Changing an antibody Fv against a heavy-metal-associated domain

The surface this Fv covered, on a heavy-metal-associated domain-containing protein from Eubacteriales, ran from one face of a helix, across neighbouring strands, to the loops beside them. It offered a mix of charged side chains, small polar ones and exposed backbone. All structures and binding effects described here were computed, and none is an experimental finding.

Target sequence: MPKESAYFDVSNLTDKHDLKKIKKELDTFPGVNSVSVNPARHSVAVDFDSSGVSQTQLCSRLEKLGYQVTASRLEEHVM

Starting Fv: VH: QVQLLESGAELARPGASVKLSCKASGYTFTNYKMQWVRQRPGQGLEWIGAINPLNGLTRYSQKFKGKATLTADTSSSTASMQLSSLASEDSAVYYCARLHGDEDYWGQGTSVTVSS VL: DIQMTQSPSSLSASLGGKVTITCKANQDIKKGVAWYQHKPGKGPRLLIYYSYIRASGISSRFSGSGSGRDYSFSISNLEPEDAATYYCLQTQTDTLTFGGGTKLEIK

Computed backbone of the complex, before any changes:
């Protein structure tokens, strides 16, 4: 099963309330393996199985929650 | 090098529509949100809206809802803004911009002149 | 629906001096403020983001501070090239807002 990592720069991610909200909302996707939120660096990293969720879906969820995703990238893991 | 190349100047009549384009090069177009800003003569900067080319999601300033429509074509790495129902107050220079962290890139600006 | 009130609208100062520009939001924006320099014929130039972080390559003469609704931007040891219009930009919400701008003249 292909494993991937998505990295999002989220300019309005500022505190641990945001951290808890983002982790909770992204963990609802069946393909998400882990969610790392760093308010100090304004970043979110998601390890996921691409058969269960996509980078686009993760990004759209963040944006619909009111978070500004100013940049993103995808890293594929071949294993 | 990152470059944003905007389309040429537009001259339009009141009530017409124009479509401005912004061709991106030097980076992965879908990785960054694209912003649109205008400056009317003798006025300050105004934010119009933004589009995320990854998913097509748009946001608009309340002032520009119904006036501006943002789109992105990932195959040509081009963001576009359509301005409808043009009026004299829409005469301005329109910029596309990539605003991310400490790295900003701005297009050269497109002049739109609305005259009767 | 964030409003940004920038003060003053214009400012005149002497070489080597210091100026301070302020922006006030109509609600808490959690340091989501950037500061821009804009000169005629050039695109806007990012100076400060997240209230206090200088952009890469920006002189330490430029500084920012503030939290909540009240934000300040200062230029020390003024040079002739600092003549420009300066803007704050609210970046906390999914719709951005510029302040009205401050035109700085150097005498």
């Amino acid at each position: 099963m292909p494993k991937e990592s998505a990295y999002f720069d989220v300019s309005n991610l500022t505190d641990k309330h945001d951290l808890k909200k983002i982790k909770k909302e992204l963990d609802t996707f069946p393909g998400v393996n882990s969610v790392s939120v760093n308010p100090a660096r304004h970043s979110v990293a998601v390890d996921f199985d691409s058969s269960g969720v996509s980078q686009t879906q993760l990004c759209s969820r963040l944006e619909k929650l009111g978070y500004q995703v100013t940049a993103s990238r995808l890293e594929e893991h071949v294993m | 090098q990152v470059q944003l190349l905007e389309s040429g100047a537009e001259l339009a009549r009141p009530g017409a529509s124009v479509k401005l384009s912004c061709k991106a090069s030097g980076y992965t177009f879908t990785n960054y949100k694209m912003q649109w800003v205008r400056q009317r003569p003798g006025q300050g900067l105004e934010w119009i809206g933004a589009i995320n080319p990854l998913n097509g999601l748009t946001r608009y300033s309340q002032k520009f809802k119904g006036k501006a429509t943002l789109t992105a074509d990932t195959s040509s790495s081009t963001a576009s803004m359509q301005l409808s129902s043009l009026a004299s107050e829409d005469s301005a220079v329109y910029y596309c911009a990539r605003l991310h962290g400490d790295e900003d890139y701005w297009g050269q600006g497109t002049s739109v002149t609305v005259s009767s | 629906d964030i409003q940004m009130t920038q003060s003053p609208s214009s400012l005149s100062a002497s070489l080597g001096g210091k100026v301070t520009i302020t922006c006030k939001a109509n609600q808490d924006i959690k340091k989501g403020v950037a500061w821009y320099q804009h000169k005629p014929g050039k695109g806007p130039r990012l100076l400060i983001y997240y209230s206090y972080i200088r952009a890469s390559g920006i002189s330490s003469r430029f500084s920012g501070s503030g939290s909540g609704r009240d934000y300040s931007f200062s230029i020390s040891n003024l040079e002739p090239e600092d003549a420009a219009t300066y803007y704050c930009l609210q970046t906390q919400t999914d719709t951005l807002t510029f302040g009205g701008g401050t035109k700085l003249e150097i005498k």

Numbering is sequential along each chain and follows no antibody scheme. Binder residues are marked VH or VL. Each mutant was built on and compared with the template, meaning the best design up to that point.

At the start, CDR-H1 lay along the target strand from T70 to S72, and CDR-H2 covered the helix. Target E63, on that helix, formed a salt bridge with VH K33 and hydrogen bonds with VH N52 and VH N55. VH H100 in CDR-H3 reached target D9, VL K30 paired with target D15, and the CDR-L3 backbone bonded to target N12 and Q68.

The first mutant, VH N52F, had much weaker predicted binding. The asparagine had rested against target E63 and hydrogen-bonded to it, whereas with phenylalanine the Fv could not be placed reliably. A bulky ring with no hydrogen-bond donor was probably a poor neighbour for that carboxylate.

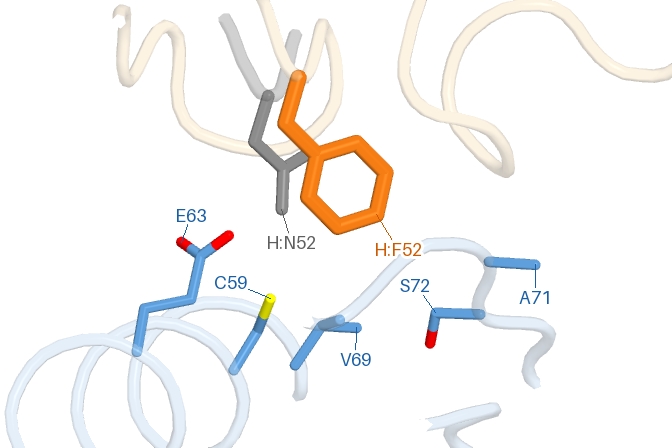
VH N52F near target C59, E63 and V69, with the old side chain gray, the new one orange and target residues blue. These views use one predicted model apiece and draw its polar contacts as dashes; a bond that most other predictions lack is treated as absent in the text.

VH L57R also made predicted binding much weaker. This CDR-H2 leucine had leaned on target E63, and the mutant gave no dependable complex. Arginine beside a glutamate looks attractive, but its length and charge may have disturbed the polar groups already gathered there.

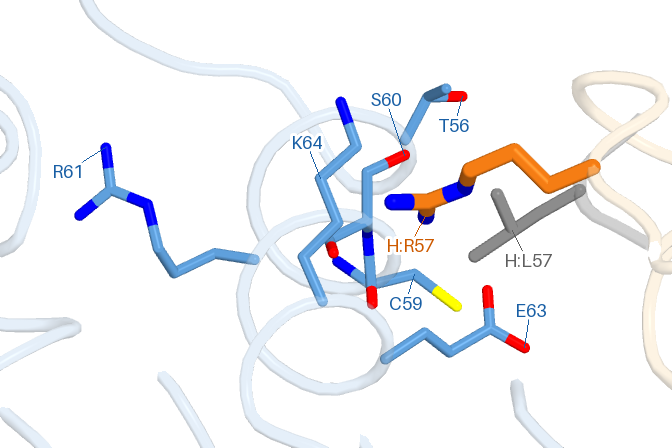
VH L57R laid onto the template's pose, near target S60, R61, E63 and K64.

With VH N52L/VL K30L, predicted binding was far weaker. Leucine could supply neither the hydrogen bond from VH N52 to target E63 nor the salt bridge from VL K30 to target D15, and no trustworthy arrangement emerged. Either loss could have been responsible.

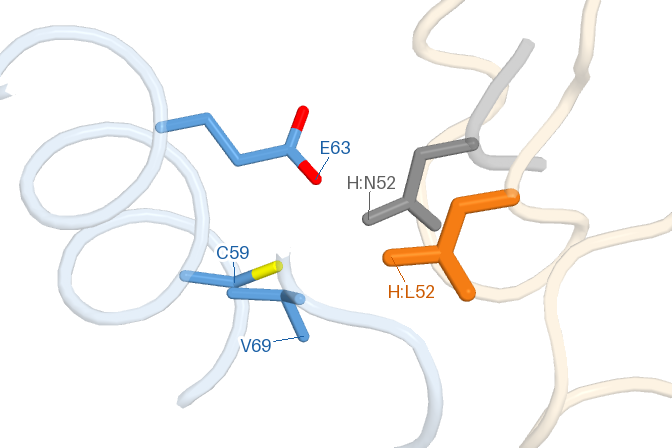
VH N52L beside target C59, E63 and V69.

Changing CDR-H1 with VH Y32V weakened predicted binding greatly. The tyrosine had packed against target A71, while valine only grazed target T70 and A71. VH R59 also lost its hydrogen bond to the target E63 backbone. Despite new packing by VH L54 and VL Q92, the short side chain apparently left the strand too poorly covered.

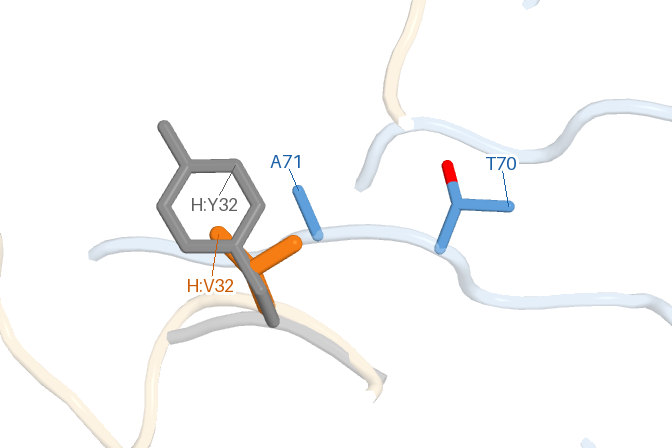
VH Y32V beside target T70 and A71.

For VL L96Y, in CDR-L3, predicted binding came out much weaker. The leucine had only brushed target Q68, yet tyrosine left the binding mode uncertain. So light a contact does not explain the result, though a larger ring might have crowded the surrounding loops.

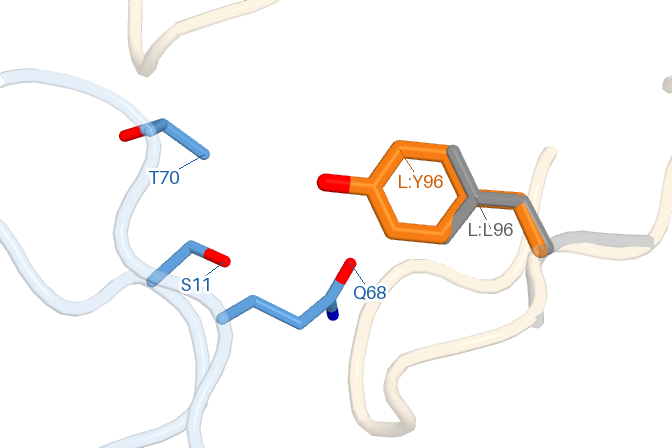
VL L96Y laid onto the template's pose, near target S11, Q68 and T70.

VH N52Q/L54Y was predicted to bind far more weakly. In the template, VH N52 bonded to target E63 and VH L54 sat against target Q55 and C59. The mutant had no reliable placement. Both new side chains were larger, which suggests crowding against the helix, but their effects could not be separated here.

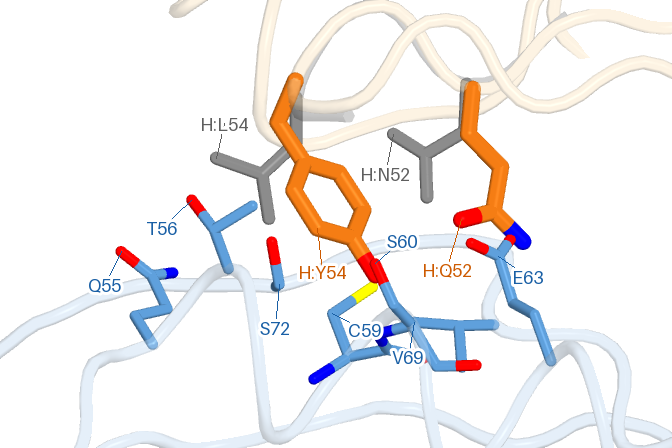
VH N52Q/L54Y laid onto the template's pose, near target Q55, C59 and E63.

VL D94N gave weaker predicted binding. The CDR-L3 aspartate had skimmed target G66 and Q68. Its neutral counterpart settled against target Q68, and VH L54 gained contact with target T56. These added contacts do not account for the decline.

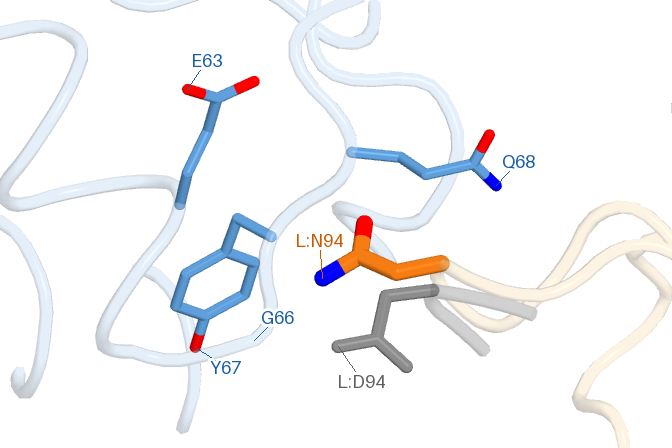
VL D94N near target G66, Y67 and Q68.

Predicted binding was much weaker for VH L99P/VL T93R. Proline in CDR-H3 grazed target T70 as leucine had, and VL R93 kept the backbone hydrogen bond to target Q68. VH L54 and VL Q92 even gained contacts. Proline may have strained its loop, but the contacts offer no explanation and neither change was tested alone.

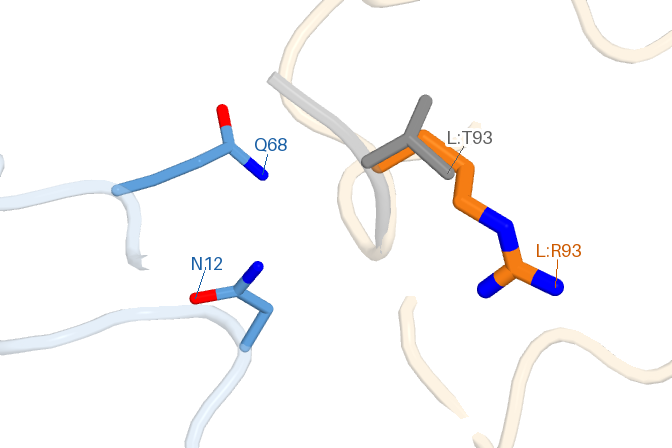
VL T93R near target N12 and Q68.

VL Q92I gave stronger predicted binding. The residue's backbone hydrogen bond to target N12 survived, and isoleucine added packing against that asparagine. Elsewhere, VH L57 spread onto target S60 and K64, and VL K30 met target T14. A closer overall fit was a plausible cause, and this mutant became the template.

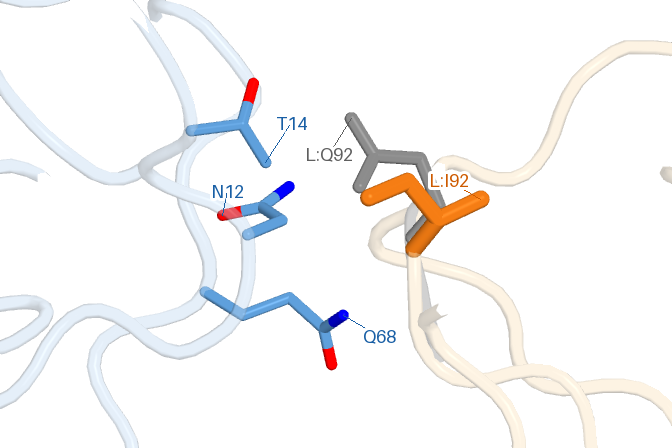
VL Q92I near target N12, T14 and Q68.

With VH N31Y/L54A, predicted binding became far weaker. VH N31 had held target S72 through packing and hydrogen bonds to its backbone, while VH L54 covered target Q55, T56 and C59. No convincing complex was found. Tyrosine lacks the compact amide and alanine lacks leucine's reach, so either change could have loosened the fit.

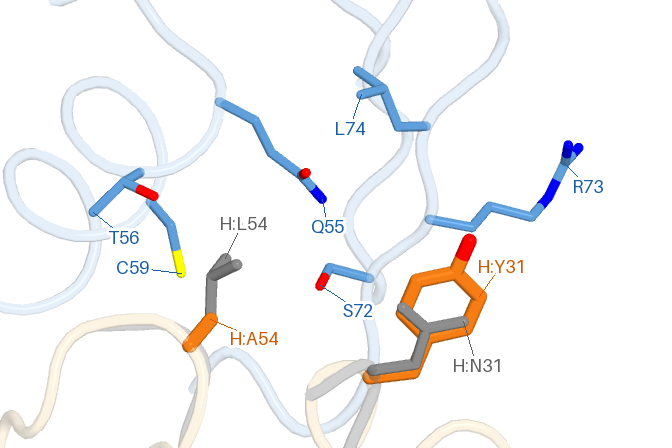
VH N31Y/L54A laid onto the template's pose, near target Q55, T56, C59 and S72.

VH L57S left predicted binding much weaker. Serine traded leucine's packing on target S60, E63 and K64 for a hydrogen bond to E63. That glutamate also lost its salt bridge with VH K33 and its packing with VH N52, so the cost may have come from unsettling the neighbours in this template.

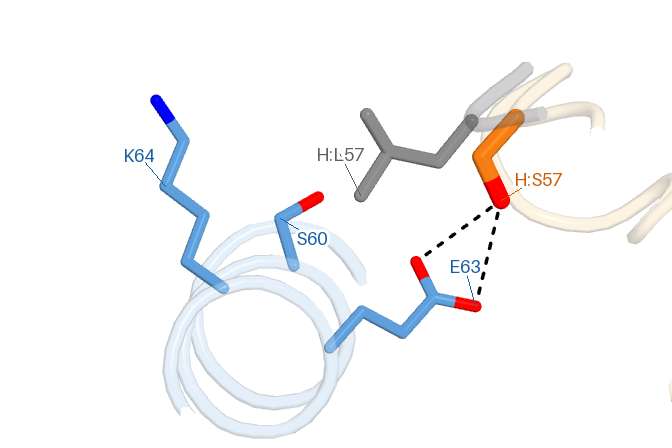
VH L57S beside target S60, E63 and K64.

Predicted binding was stronger for VH K33Q/VL G32I. Glutamine gave up the salt bridge to target E63, kept the packing and backbone pairing with target T70, and both touched target V69 and hydrogen-bonded to its backbone. In CDR-L1, isoleucine reached target T14, where glycine had made no lasting contact. Meanwhile VH R59 lost its bond to the target E63 backbone, and VL I92 its packing on target N12. The new strand and loop contacts presumably outweighed the losses, although neither change can take the credit alone. Both were carried into the template.

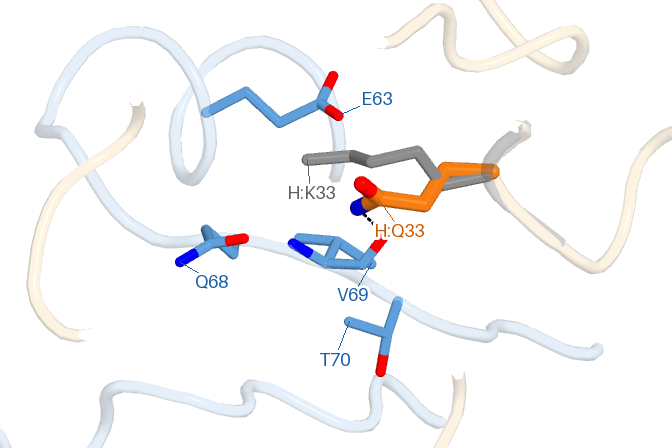
VH K33Q near target E63, V69 and T70.

VH T30R left predicted binding essentially unchanged. Threonine and arginine alike hardly reached target S72, suggesting that this CDR-H1 position lay at the rim of the interface. The template kept threonine.

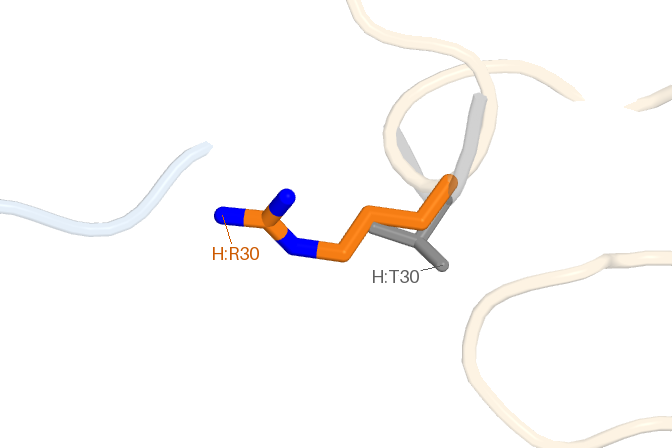
VH T30R, with no target residue close enough to be drawn.

On its own, VH L54Y made predicted binding much weaker. Leucine had fitted against target Q55 and C59, while the tyrosine mutant could not be positioned with confidence. This patch of helix seemed to suit a medium aliphatic side chain better than a long, rigid aromatic one.

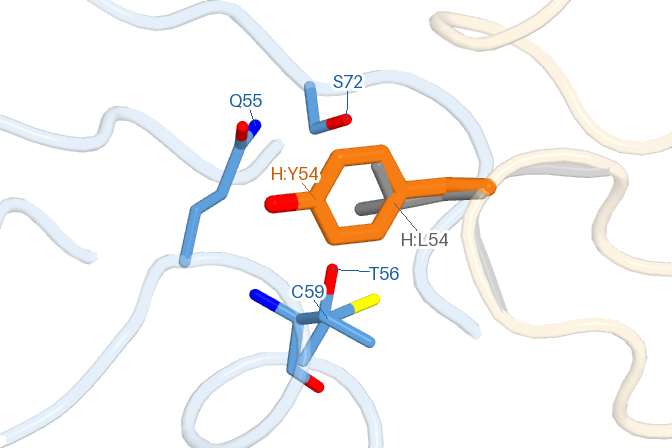
VH L54Y laid onto the template's pose, near target Q55, T56 and C59.

VH L57S was tried again on the current template, and predicted binding stayed about the same. Serine again exchanged helix packing for a hydrogen bond to target E63. VH N52 lost its packing there, and VL K30 its salt bridge to target D15. With glutamine at VH 33, that position no longer had a salt bridge to lose, which may explain the milder result. Leucine was retained.

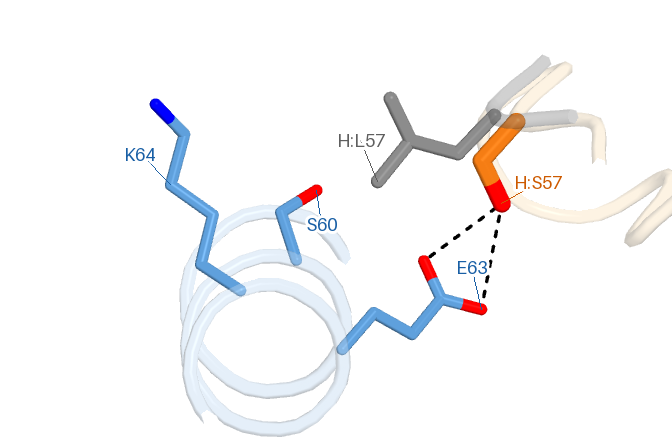
VH L57S beside target S60, E63 and K64.

VL D94N was also repeated, and predicted binding became stronger. Aspartate and asparagine both made only glancing contact with target G66 and Q68, so the contacts do not explain it. Removing a negative charge might have had a different effect once VH K33 was gone, but that is conjecture. The change joined the template.

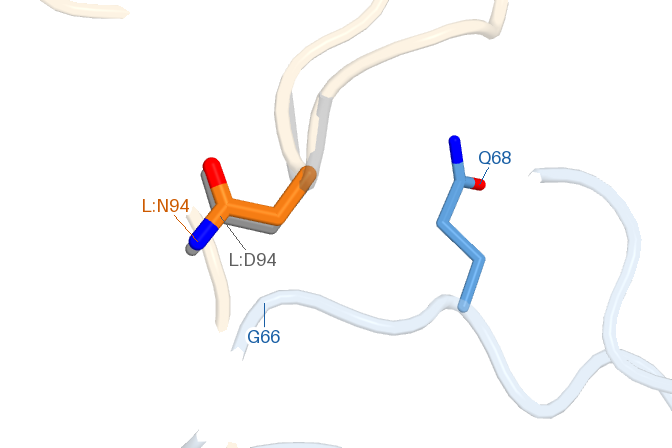
VL D94N near target G66 and Q68.

VH N52K/VL I92Q had far weaker predicted binding. Lysine formed a salt bridge with target E63, packed against it and target C59, and bonded to the target V69 backbone. However, VH Q33 lost its hold on target V69, and VH L57 left target S60, so lysine may have displaced useful neighbours. VL Q92 kept the backbone bond to target N12, which VL I32 now touched, but this reversal of an earlier gain could also have contributed.

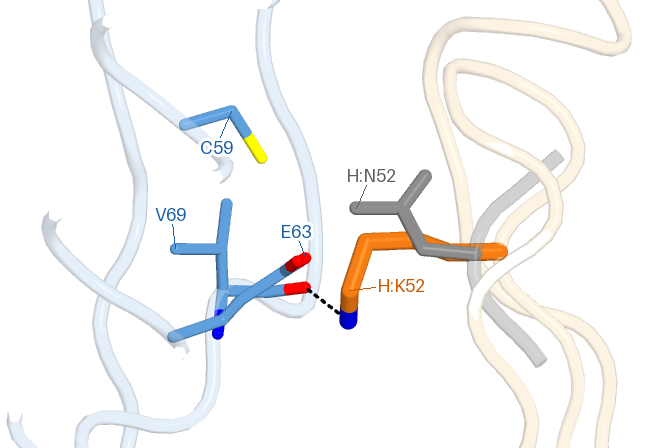
VH N52K beside target C59, E63 and V69.

VL I92Y made no appreciable difference to predicted binding. Its backbone hydrogen bond to target N12 persisted, while VL I32 gained packing on target N12 and VH L54 on target T56. A contact made through the main chain probably left room for either side chain. The template kept isoleucine.

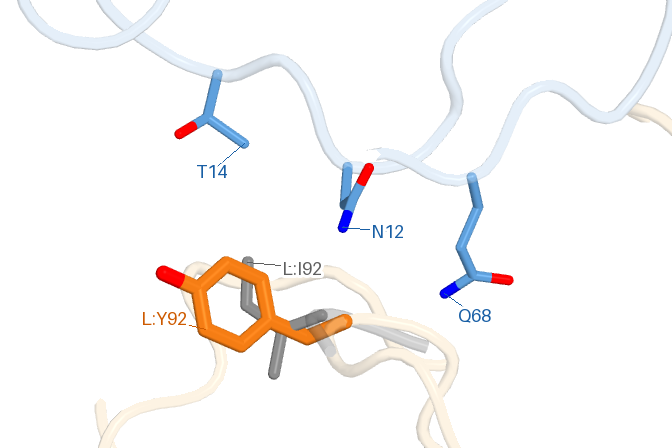
VL I92Y near target N12, T14 and Q68.

The best design overall carried VH K33Q and VL G32I/Q92I/D94N. Its predicted binding was much stronger than that of the starting Fv, and its interface was modelled with confidence.

Final Fv: VH: QVQLLESGAELARPGASVKLSCKASGYTFTNYQMQWVRQRPGQGLEWIGAINPLNGLTRYSQKFKGKATLTADTSSSTASMQLSSLASEDSAVYYCARLHGDEDYWGQGTSVTVSS VL: DIQMTQSPSSLSASLGGKVTITCKANQDIKKIVAWYQHKPGKGPRLLIYYSYIRASGISSRFSGSGSGRDYSFSISNLEPEDAATYYCLQTITNTLTFGGGTKLEIK

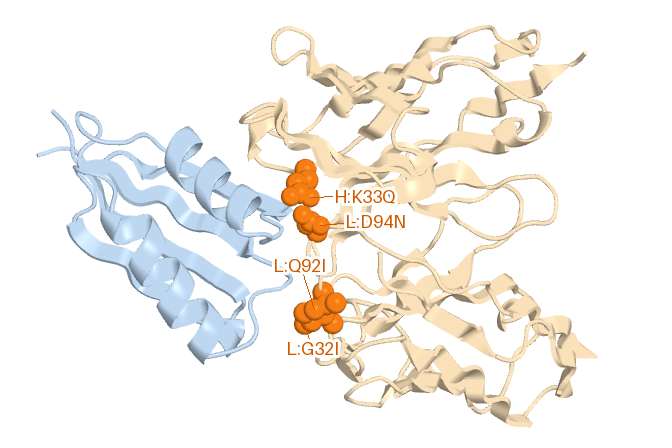
The whole final complex, with the target pale blue, the binder pale orange and the side chains that differ from the start as orange spheres.

On the target helix, the predictions favored a small amide at VH 52 bonding to target E63, with leucine at VH 54 over target Q55 and C59. Leucine was also the safer choice at VH 57. Along the target strand from V69 to S72, they favored asparagine, tyrosine and glutamine at VH 31 to 33, the glutamine in combination with VL I32 against target T14. VH N55, VH H100 and VL Y50 supplied further hydrogen bonds but were never varied. VL K30 paired with target D15, and CDR-L3 worked mainly through its backbone, with isoleucine or tyrosine suiting VL 92.

The predictions argued against larger residues at VH 52, tyrosine at VH 54 or VL 96, arginine at VH 57 and valine at VH 32. Serine at VH 57 was tolerated, and asparagine at VL 94 favored, only in a later template, so both need judging alongside the rest of the sequence.